Researcher: The target is bacterial ribosome-binding factor A: MDSNRQQKINRLIQKELSELFLLETKKTHGVIVSVTGVRVTPDLSLAHAYLSIFPSEKAADLLKNINDNVKSIRYDLGKRIAKQLRIIPDLRFHLDDSLDYIENIDRLLKND

The starting minibinder is: MSKQKRVMANAYLKLSKIAKGKGKAAKKFILHAAKALQYAADDDDDPDNDDFFKILYDQLIEATEIYRDMSKPSKDLDKLLKKMKKQ

The predicted pose of the binder on its target:
């Protein structure tokens, strides 16, 4: 479903959001937010960002705070990628509770 | 496997060994460490691979410090954190 263009945009946004969250969580201590995936719509108007939050007890409140501050986060994202994208998508943040990553890691380690 | 992927994989394996079987918080911590390794492996063809690796590794260090503060004292974890911060 995602085109090569969408996949590149997904990766760009994931990288830049990861750095923004790393800088912010260093200031607040006691929580880390990992961006586990980004899916931009074909018209590039909206990007869904999926987050894993550690420790898990803080996840619901922090996700709400992130979504309440989405316009500020989008503004900061836009400053970082404005030279690479003509349209800065709106953002919607979701919690990723998937446990499948451990199986994927076993496969990755065996391939070497 | 690139040097950066080997550094991440070694950190993951050591962290997983220390944290395995120690409860729900430890399970979630191991999941975060696995994500860092998966993204390092997936990002192999990115021309900015070194910059993204640093972000992922710093996130892993932060997560490890949070886990340390939540868990029983561990000399192995303290020693590993010191080594990770020197990378």
């Amino acid at each position: 479903m995602d085109s090569n263009r969408q996949q590149k945009i997904n990766r760009l946004i994931q990288k830049e959001l990861s750095e923004l969250f790393l800088l912010e969580t260093k200031k607040t201590h006691g929580v880390i937010v990992s961006v586990t995936g980004v899916r931009v719509t074909p018209d590039l108007s909206l990007a869904h960002a999926y987050l894993s939050i550690f420790p898990s007890e803080k996840a619901a409140d922090l996700l709400k705070n992130i979504n309440d501050n989405v316009k500020s986060i989008r503004y900061d994202l836009g400053k970082r990628i404005a030279k690479q994208l003509r349209i800065i998508p709106d953002l919607r943040f979701h919690l990723d509770d998937s446990l499948d990553y451990i199986e994927n890691i076993d496969r990755l380690l065996k391939n070497d | 496997m690139s040097k950066q992927k080997r550094v991440m994989a070694n950190a993951y394996l050591k962290l997983s060994k220390i944290a395995k079987g120690k409860g729900k918080a430890a399970k979630k911590f191991i999941l975060h460490a696995a994500k860092a390794l998966q993204y390092a492996a997936d990002d192999d063809d990115d021309p900015d691979n070194d910059d993204f690796f640093k972000i992922l590794y710093d996130q892993l260090i932060e997560a490890t410090e949070i886990y340390r503060d939540m868990s029983k004292p561990s000399k192995d974890l303290d020693k590993l954190l010191k080594k990770m911060k020197k990378q």

All structures and outcomes here come from computation, not from experiment.

If the binder's K28E variant were built, would it beat the starting design at binding the target?

Modeller: Most likely, yes. Lys28, in the binder's second helix, only rests against target Ser56. Glu28 hydrogen-bonds to that serine's side chain and backbone and lies against target Phe54, so a hydrogen-bond acceptor seems to suit this spot. This candidate becomes the incumbent, the design that further mutations build on.

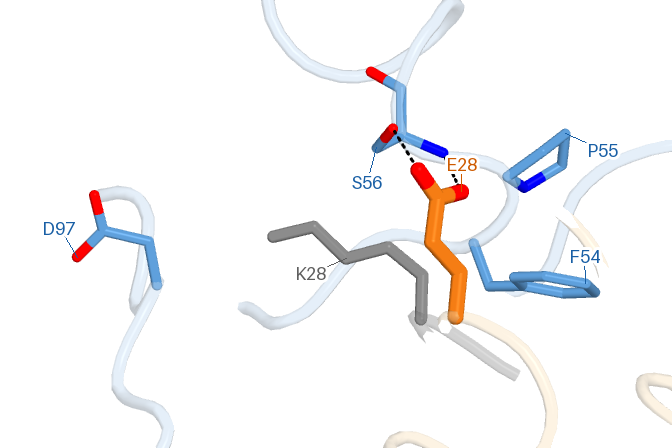
K28E near target Phe54 and Ser56, with the old side chain gray, the new one orange and target residues blue. Only one of the repeated predictions is pictured each time, with dashes for its possible hydrogen bonds; the text goes by what most predictions agree on, which may be fewer bonds.

Researcher: For binding, is Q59L an upgrade or a downgrade?

Modeller: A large predicted downgrade. Gln59, in the binder's third helix, touches target Leu22 and Ile32 and hydrogen-bonds to the backbone of Val33. With leucine, no reliable bound arrangement emerges. Despite its greasy neighbours, the position probably needs a polar tip. Gln59 stays.

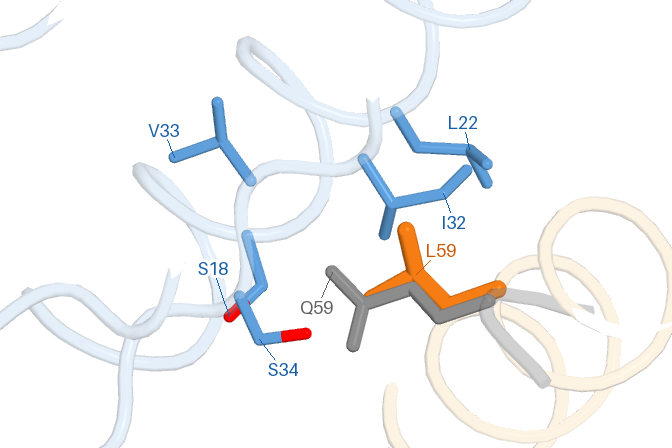
Q59L beside target Leu22, Ile32 and Val33.

Researcher: How does I66S look for binding?

Modeller: Poor; predicted binding deteriorates sharply. The binder's Ile66, also in the third helix, covers target Gly30, Val31, Ile32 and Phe54. The serine candidate cannot be placed with confidence, plausibly because a small polar group leaves this hydrophobic patch uncovered. The incumbent stands.

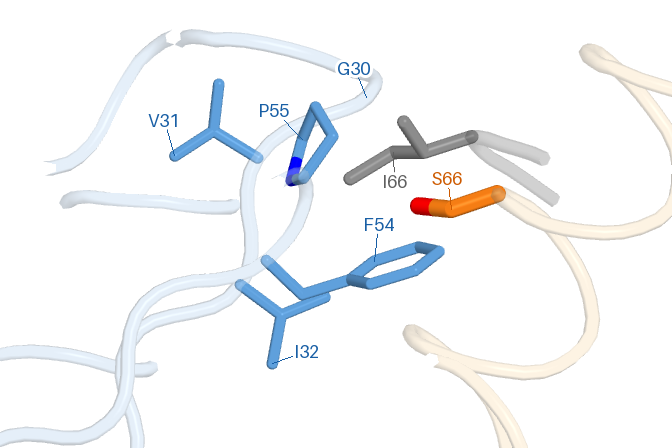
I66S with target Gly30, Val31, Ile32 and Phe54.

Researcher: Would Y39Q bind better or worse than the incumbent?

Modeller: Far better, by prediction. In the incumbent's second helix, Tyr39 simply leans on target Thr36. Glutamine keeps that contact and adds a hydrogen bond to target Gln14, perhaps because a flexible amide reaches where a rigid ring cannot. Binder Tyr12 also gains contact with target Leu109. Y39Q is carried forward.

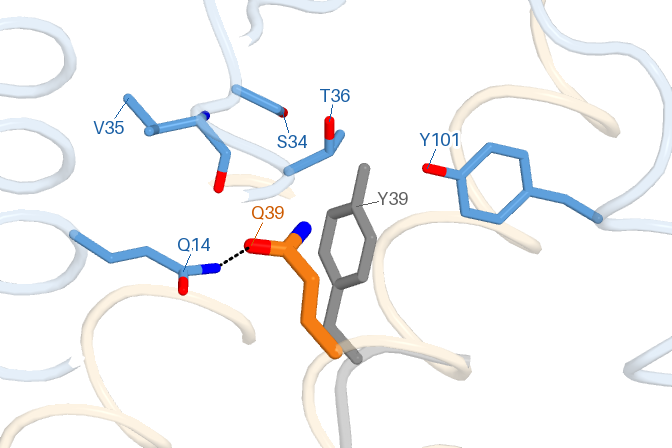
Y39Q near target Gln14 and Thr36.

Researcher: Would a candidate with both I55Y and Y67G beat the incumbent?

Modeller: Probably not; it is expected to fall far short. In the third helix, binder Ile55 sits against target Ser18 and Glu19, and binder Tyr67 against target Phe54. The pair yields no dependable complex and is dropped. Tyrosine might crowd position 55, while glycine removes an aromatic contact and may loosen the helix; either could be responsible.

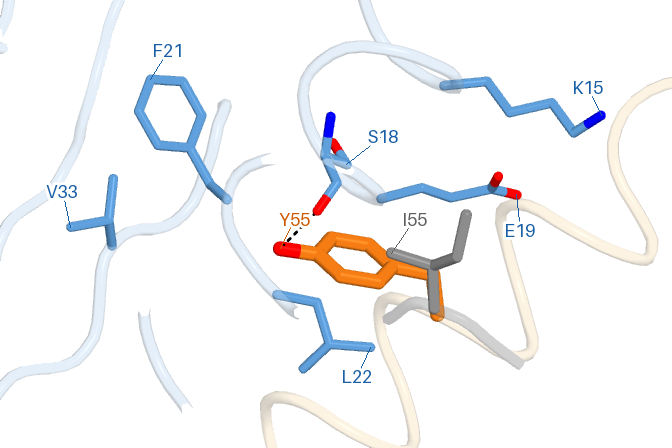
I55Y beside target Ser18, Glu19 and Leu22.

Researcher: Is Q39H with E62L an upgrade or a downgrade?

Modeller: A downgrade in modelled binding, so neither is kept. Binder His39 retains the bond to target Gln14 and adds one to the backbone of Thr36. In the binder's third helix, Leu62 keeps glutamate's contacts with target Lys26 and Ile32 and adds Thr25. These contacts don't explain the decline, though losing a negative charge near that lysine might matter.

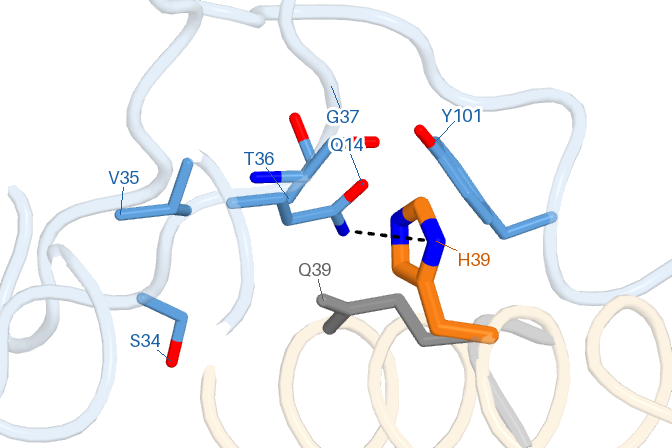
Q39H with target Gln14 and Thr36.

Researcher: How does L31R look?

Modeller: Unremarkable, with predicted binding about unchanged. Leu31, in the binder's second helix, touches target Tyr101 and Ile102, whereas arginine meets target Leu99. Binder Ala34 and Lys35 lose contacts, while binder Gln39 gains a bond to the backbone of target Val35. The changes may cancel out, and Leu31 stays.

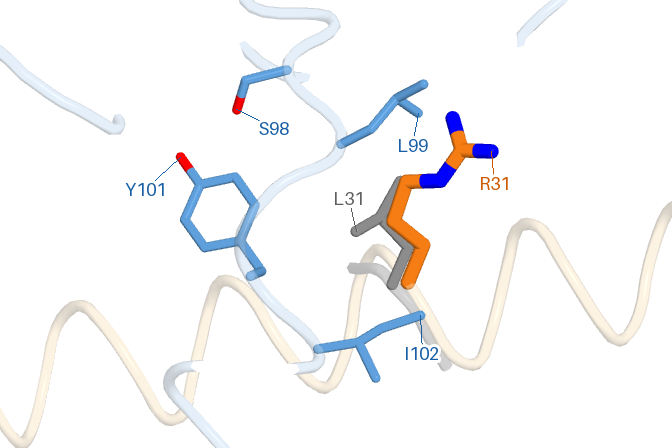
L31R among target Leu99, Tyr101 and Ile102.

Researcher: Would A34M with F52E bind better or worse than the incumbent?

Modeller: Far worse, as computed. Ala34, in the binder's second helix, fits against target Tyr101 and Ile102, and Phe52, in its third, lies along target Gln14 and Lys15. The candidate finds no convincing placement and is set aside. Methionine may be too bulky, or the ring may be missed; this pair alone cannot say which.

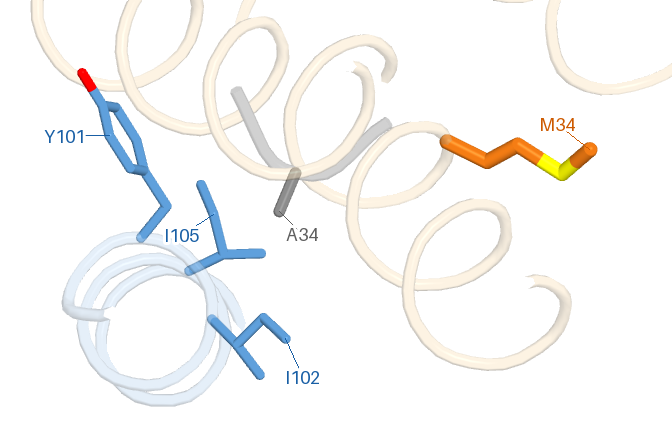
A34M near target Tyr101, Ile102 and Ile105, with the variant laid onto the earlier design's pose.

Researcher: If I55A were built, would it beat the incumbent?

Modeller: Probably not; predicted binding is much weaker. Alanine gives up isoleucine's contacts with target Ser18 and Glu19 and touches Lys15 instead. The binder shifts, its Ala34 leaving target Tyr101 and Ile102 and its Gln39 losing the bond to target Gln14. Position 55 seems to need enough bulk to seat the binder, so isoleucine remains.

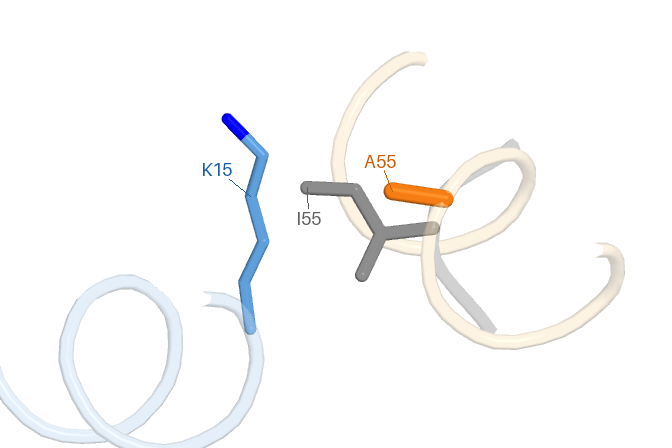
I55A near target Lys15, with the old binder laid onto the new pose.

Researcher: Is A25L with D43L an upgrade or a downgrade?

Modeller: A predicted upgrade, and both join the incumbent. Ala25, in the binder's second helix, only grazes target Phe54, and Asp43, in a binder loop, hardly reaches target Arg11. Each leucine makes a fuller contact, presumably by covering the ring in one case and arginine's hydrocarbon stem in the other. Binder His32 also gains a hydrogen bond to target Ser52, although binder Gln59 loses its bond to target Val33. The credit cannot be divided.

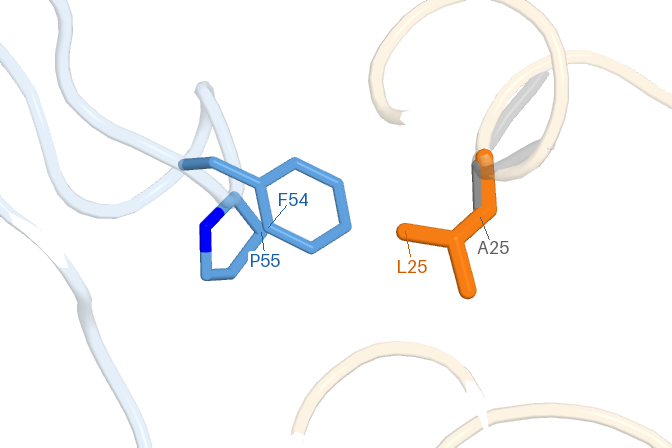
A25L beside target Phe54 and Pro55.

Researcher: How does A36I with Q59E look?

Modeller: Promising: modelled binding improves. Binder Gln59 touches target Leu22 and Ile32; glutamate keeps the latter contact and hydrogen-bonds to target Ser34, whose hydroxyl suits a carboxylate. In the binder's second helix, Ala36 has no lasting contact, and Ile36 just brushes that serine. The new bond is a plausible cause, but neither mutation appears alone. Both are carried forward.

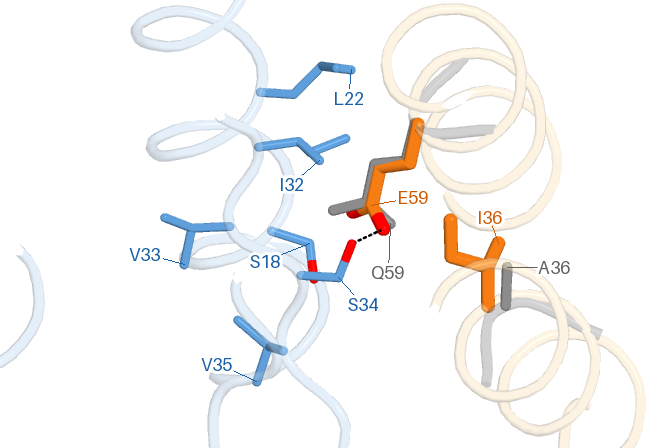
Q59E and A36I with target Leu22, Ile32 and Ser34.

Researcher: Would E28N with F52Y bind better or worse?

Modeller: About the same, by prediction, so the incumbent stays. Binder Asn28 still touches target Phe54 and bonds to Ser56, though no longer to its backbone. Binder Tyr52 trades phenylalanine's contact with target Arg11 for a hydrogen bond to Gln14. Unless the effects offset each other, a neutral acceptor seems sufficient at position 28.

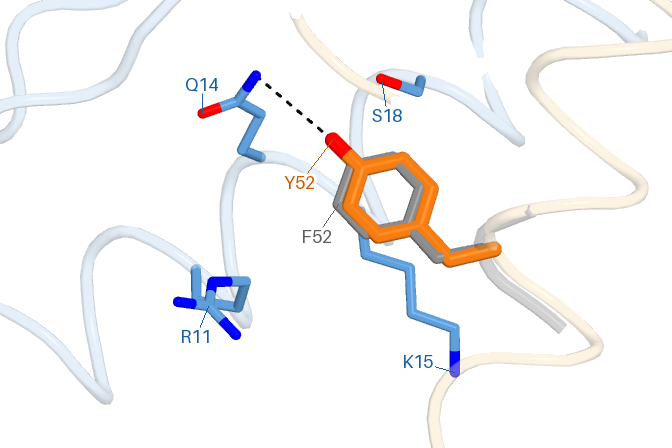
F52Y near target Arg11, Gln14 and Lys15.

Researcher: Would a D51T candidate beat the incumbent?

Modeller: Probably not; they are predicted to be even. Asp51, in the binder's third helix, forms a salt bridge with target Lys15, while threonine makes no persistent contact. The bridge apparently adds little, as is common when water competes for the charges. Asp51 is retained.

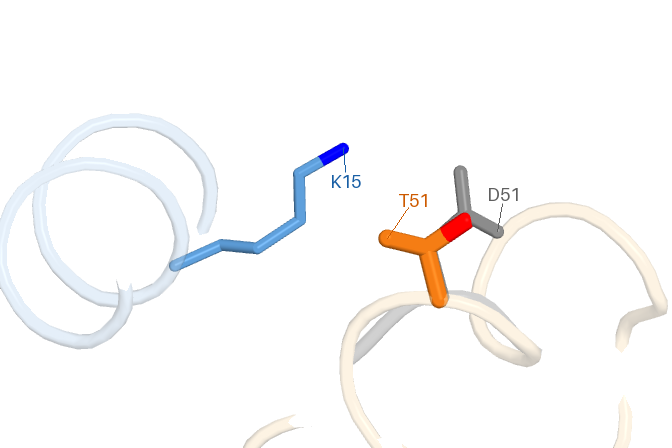
D51T beside target Lys15.

Researcher: Is D44E with F52E an upgrade or a downgrade?

Modeller: Neither; a sideways move in computed binding, and not adopted. Binder loop position 44 has no stable target contact with either acid. Binder Glu52 loses the ring's contact with target Gln14 but stays against Lys15 and forms a salt bridge with Arg11, which binder Leu43 no longer touches. This tolerance makes A34M the likelier cause of the earlier collapse, although the surrounding design differs.

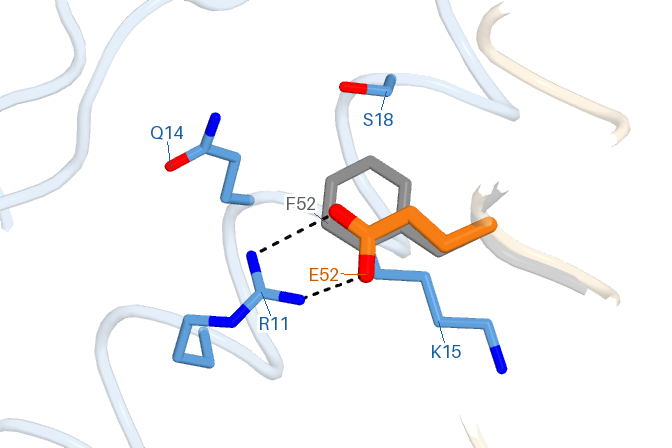
F52E with target Arg11, Gln14 and Lys15.

Researcher: How does I55T with I66V look?

Modeller: Predicted binding is essentially unchanged. Binder Thr55 keeps target Ser18 but loses Glu19, and binder Val66 keeps target Gly30, Val31 and Phe54 but loses Ile32. Both branch near the backbone as isoleucine does, and may preserve enough shape where alanine and serine do not. The isoleucines stay.

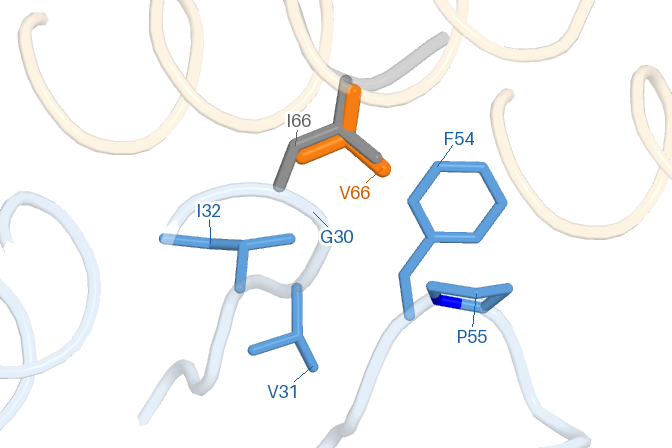
I66V against target Gly30, Val31 and Phe54.

Researcher: Would A41L with I55L bind better or worse than the incumbent?

Modeller: About the same, as modelled. Position 41, in the binder's second helix, only skims the target around Leu108 with either residue. Binder Leu55 adds target Lys15 and Leu22 to isoleucine's contacts, but binder Asp58 loses that leucine and its salt bridge with target Lys26. Gains and losses may balance, and neither mutation is kept.

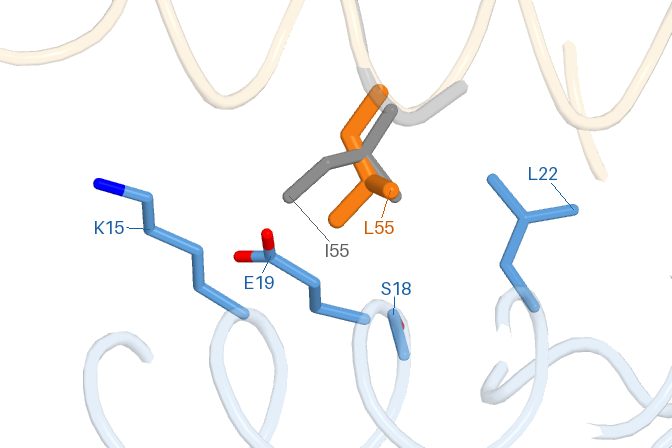
I55L among target Lys15, Ser18, Glu19 and Leu22.

Researcher: Which design is best overall?

Modeller: The incumbent with A25L, K28E, A36I, Y39Q, D43L and Q59E. It has a confidently modelled interface and is predicted to bind far better than the start: MSKQKRVMANAYLKLSKIAKGKGKLAKEFILHAAKILQQAADLDDDPDNDDFFKILYDELIEATEIYRDMSKPSKDLDKLLKKMKKQ

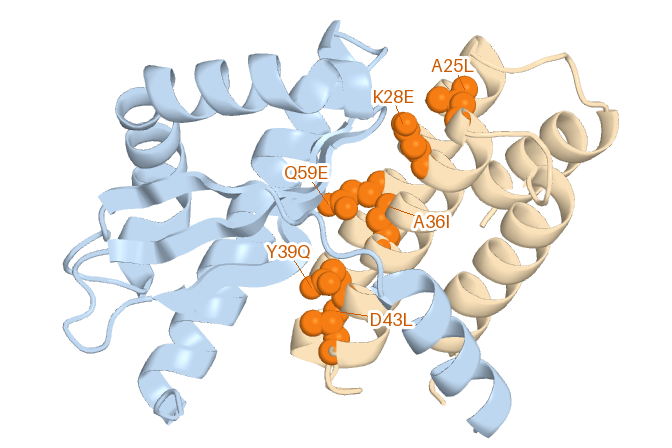
The whole final complex, with the target pale blue, the binder pale orange and side chains that differ from the start as orange spheres.

Researcher: What does this target want from a binder?

Modeller: The predictions favor hydrophobic cover around target Val31, Ile32 and Phe54, supplied by binder Ile66 alongside Leu25, Phe29 and Tyr67. They also favor well-placed polar groups on the binder: an acceptor at 28 for target Ser56, glutamine at 39 for target Gln14, and glutamate at 59, accompanied by Ile36, for target Ser34. Position 55 suits a medium-sized branched side chain, and leucines at 25 and 43 help as a pair. Binder His32 and Lys35 bond to target Ser52, and binder Tyr12 and Leu37 meet the target helix around Ile105, though no candidate tests them.

The predictions argue against leucine at 59, serine at 66 and alanine at 55. Bulk at 34 is suspect, as are the pairs I55Y with Y67G and Q39H with E62L. Binder positions 31, 51 and 52 appear more forgiving, and extra contacts alone do not ensure better predicted binding.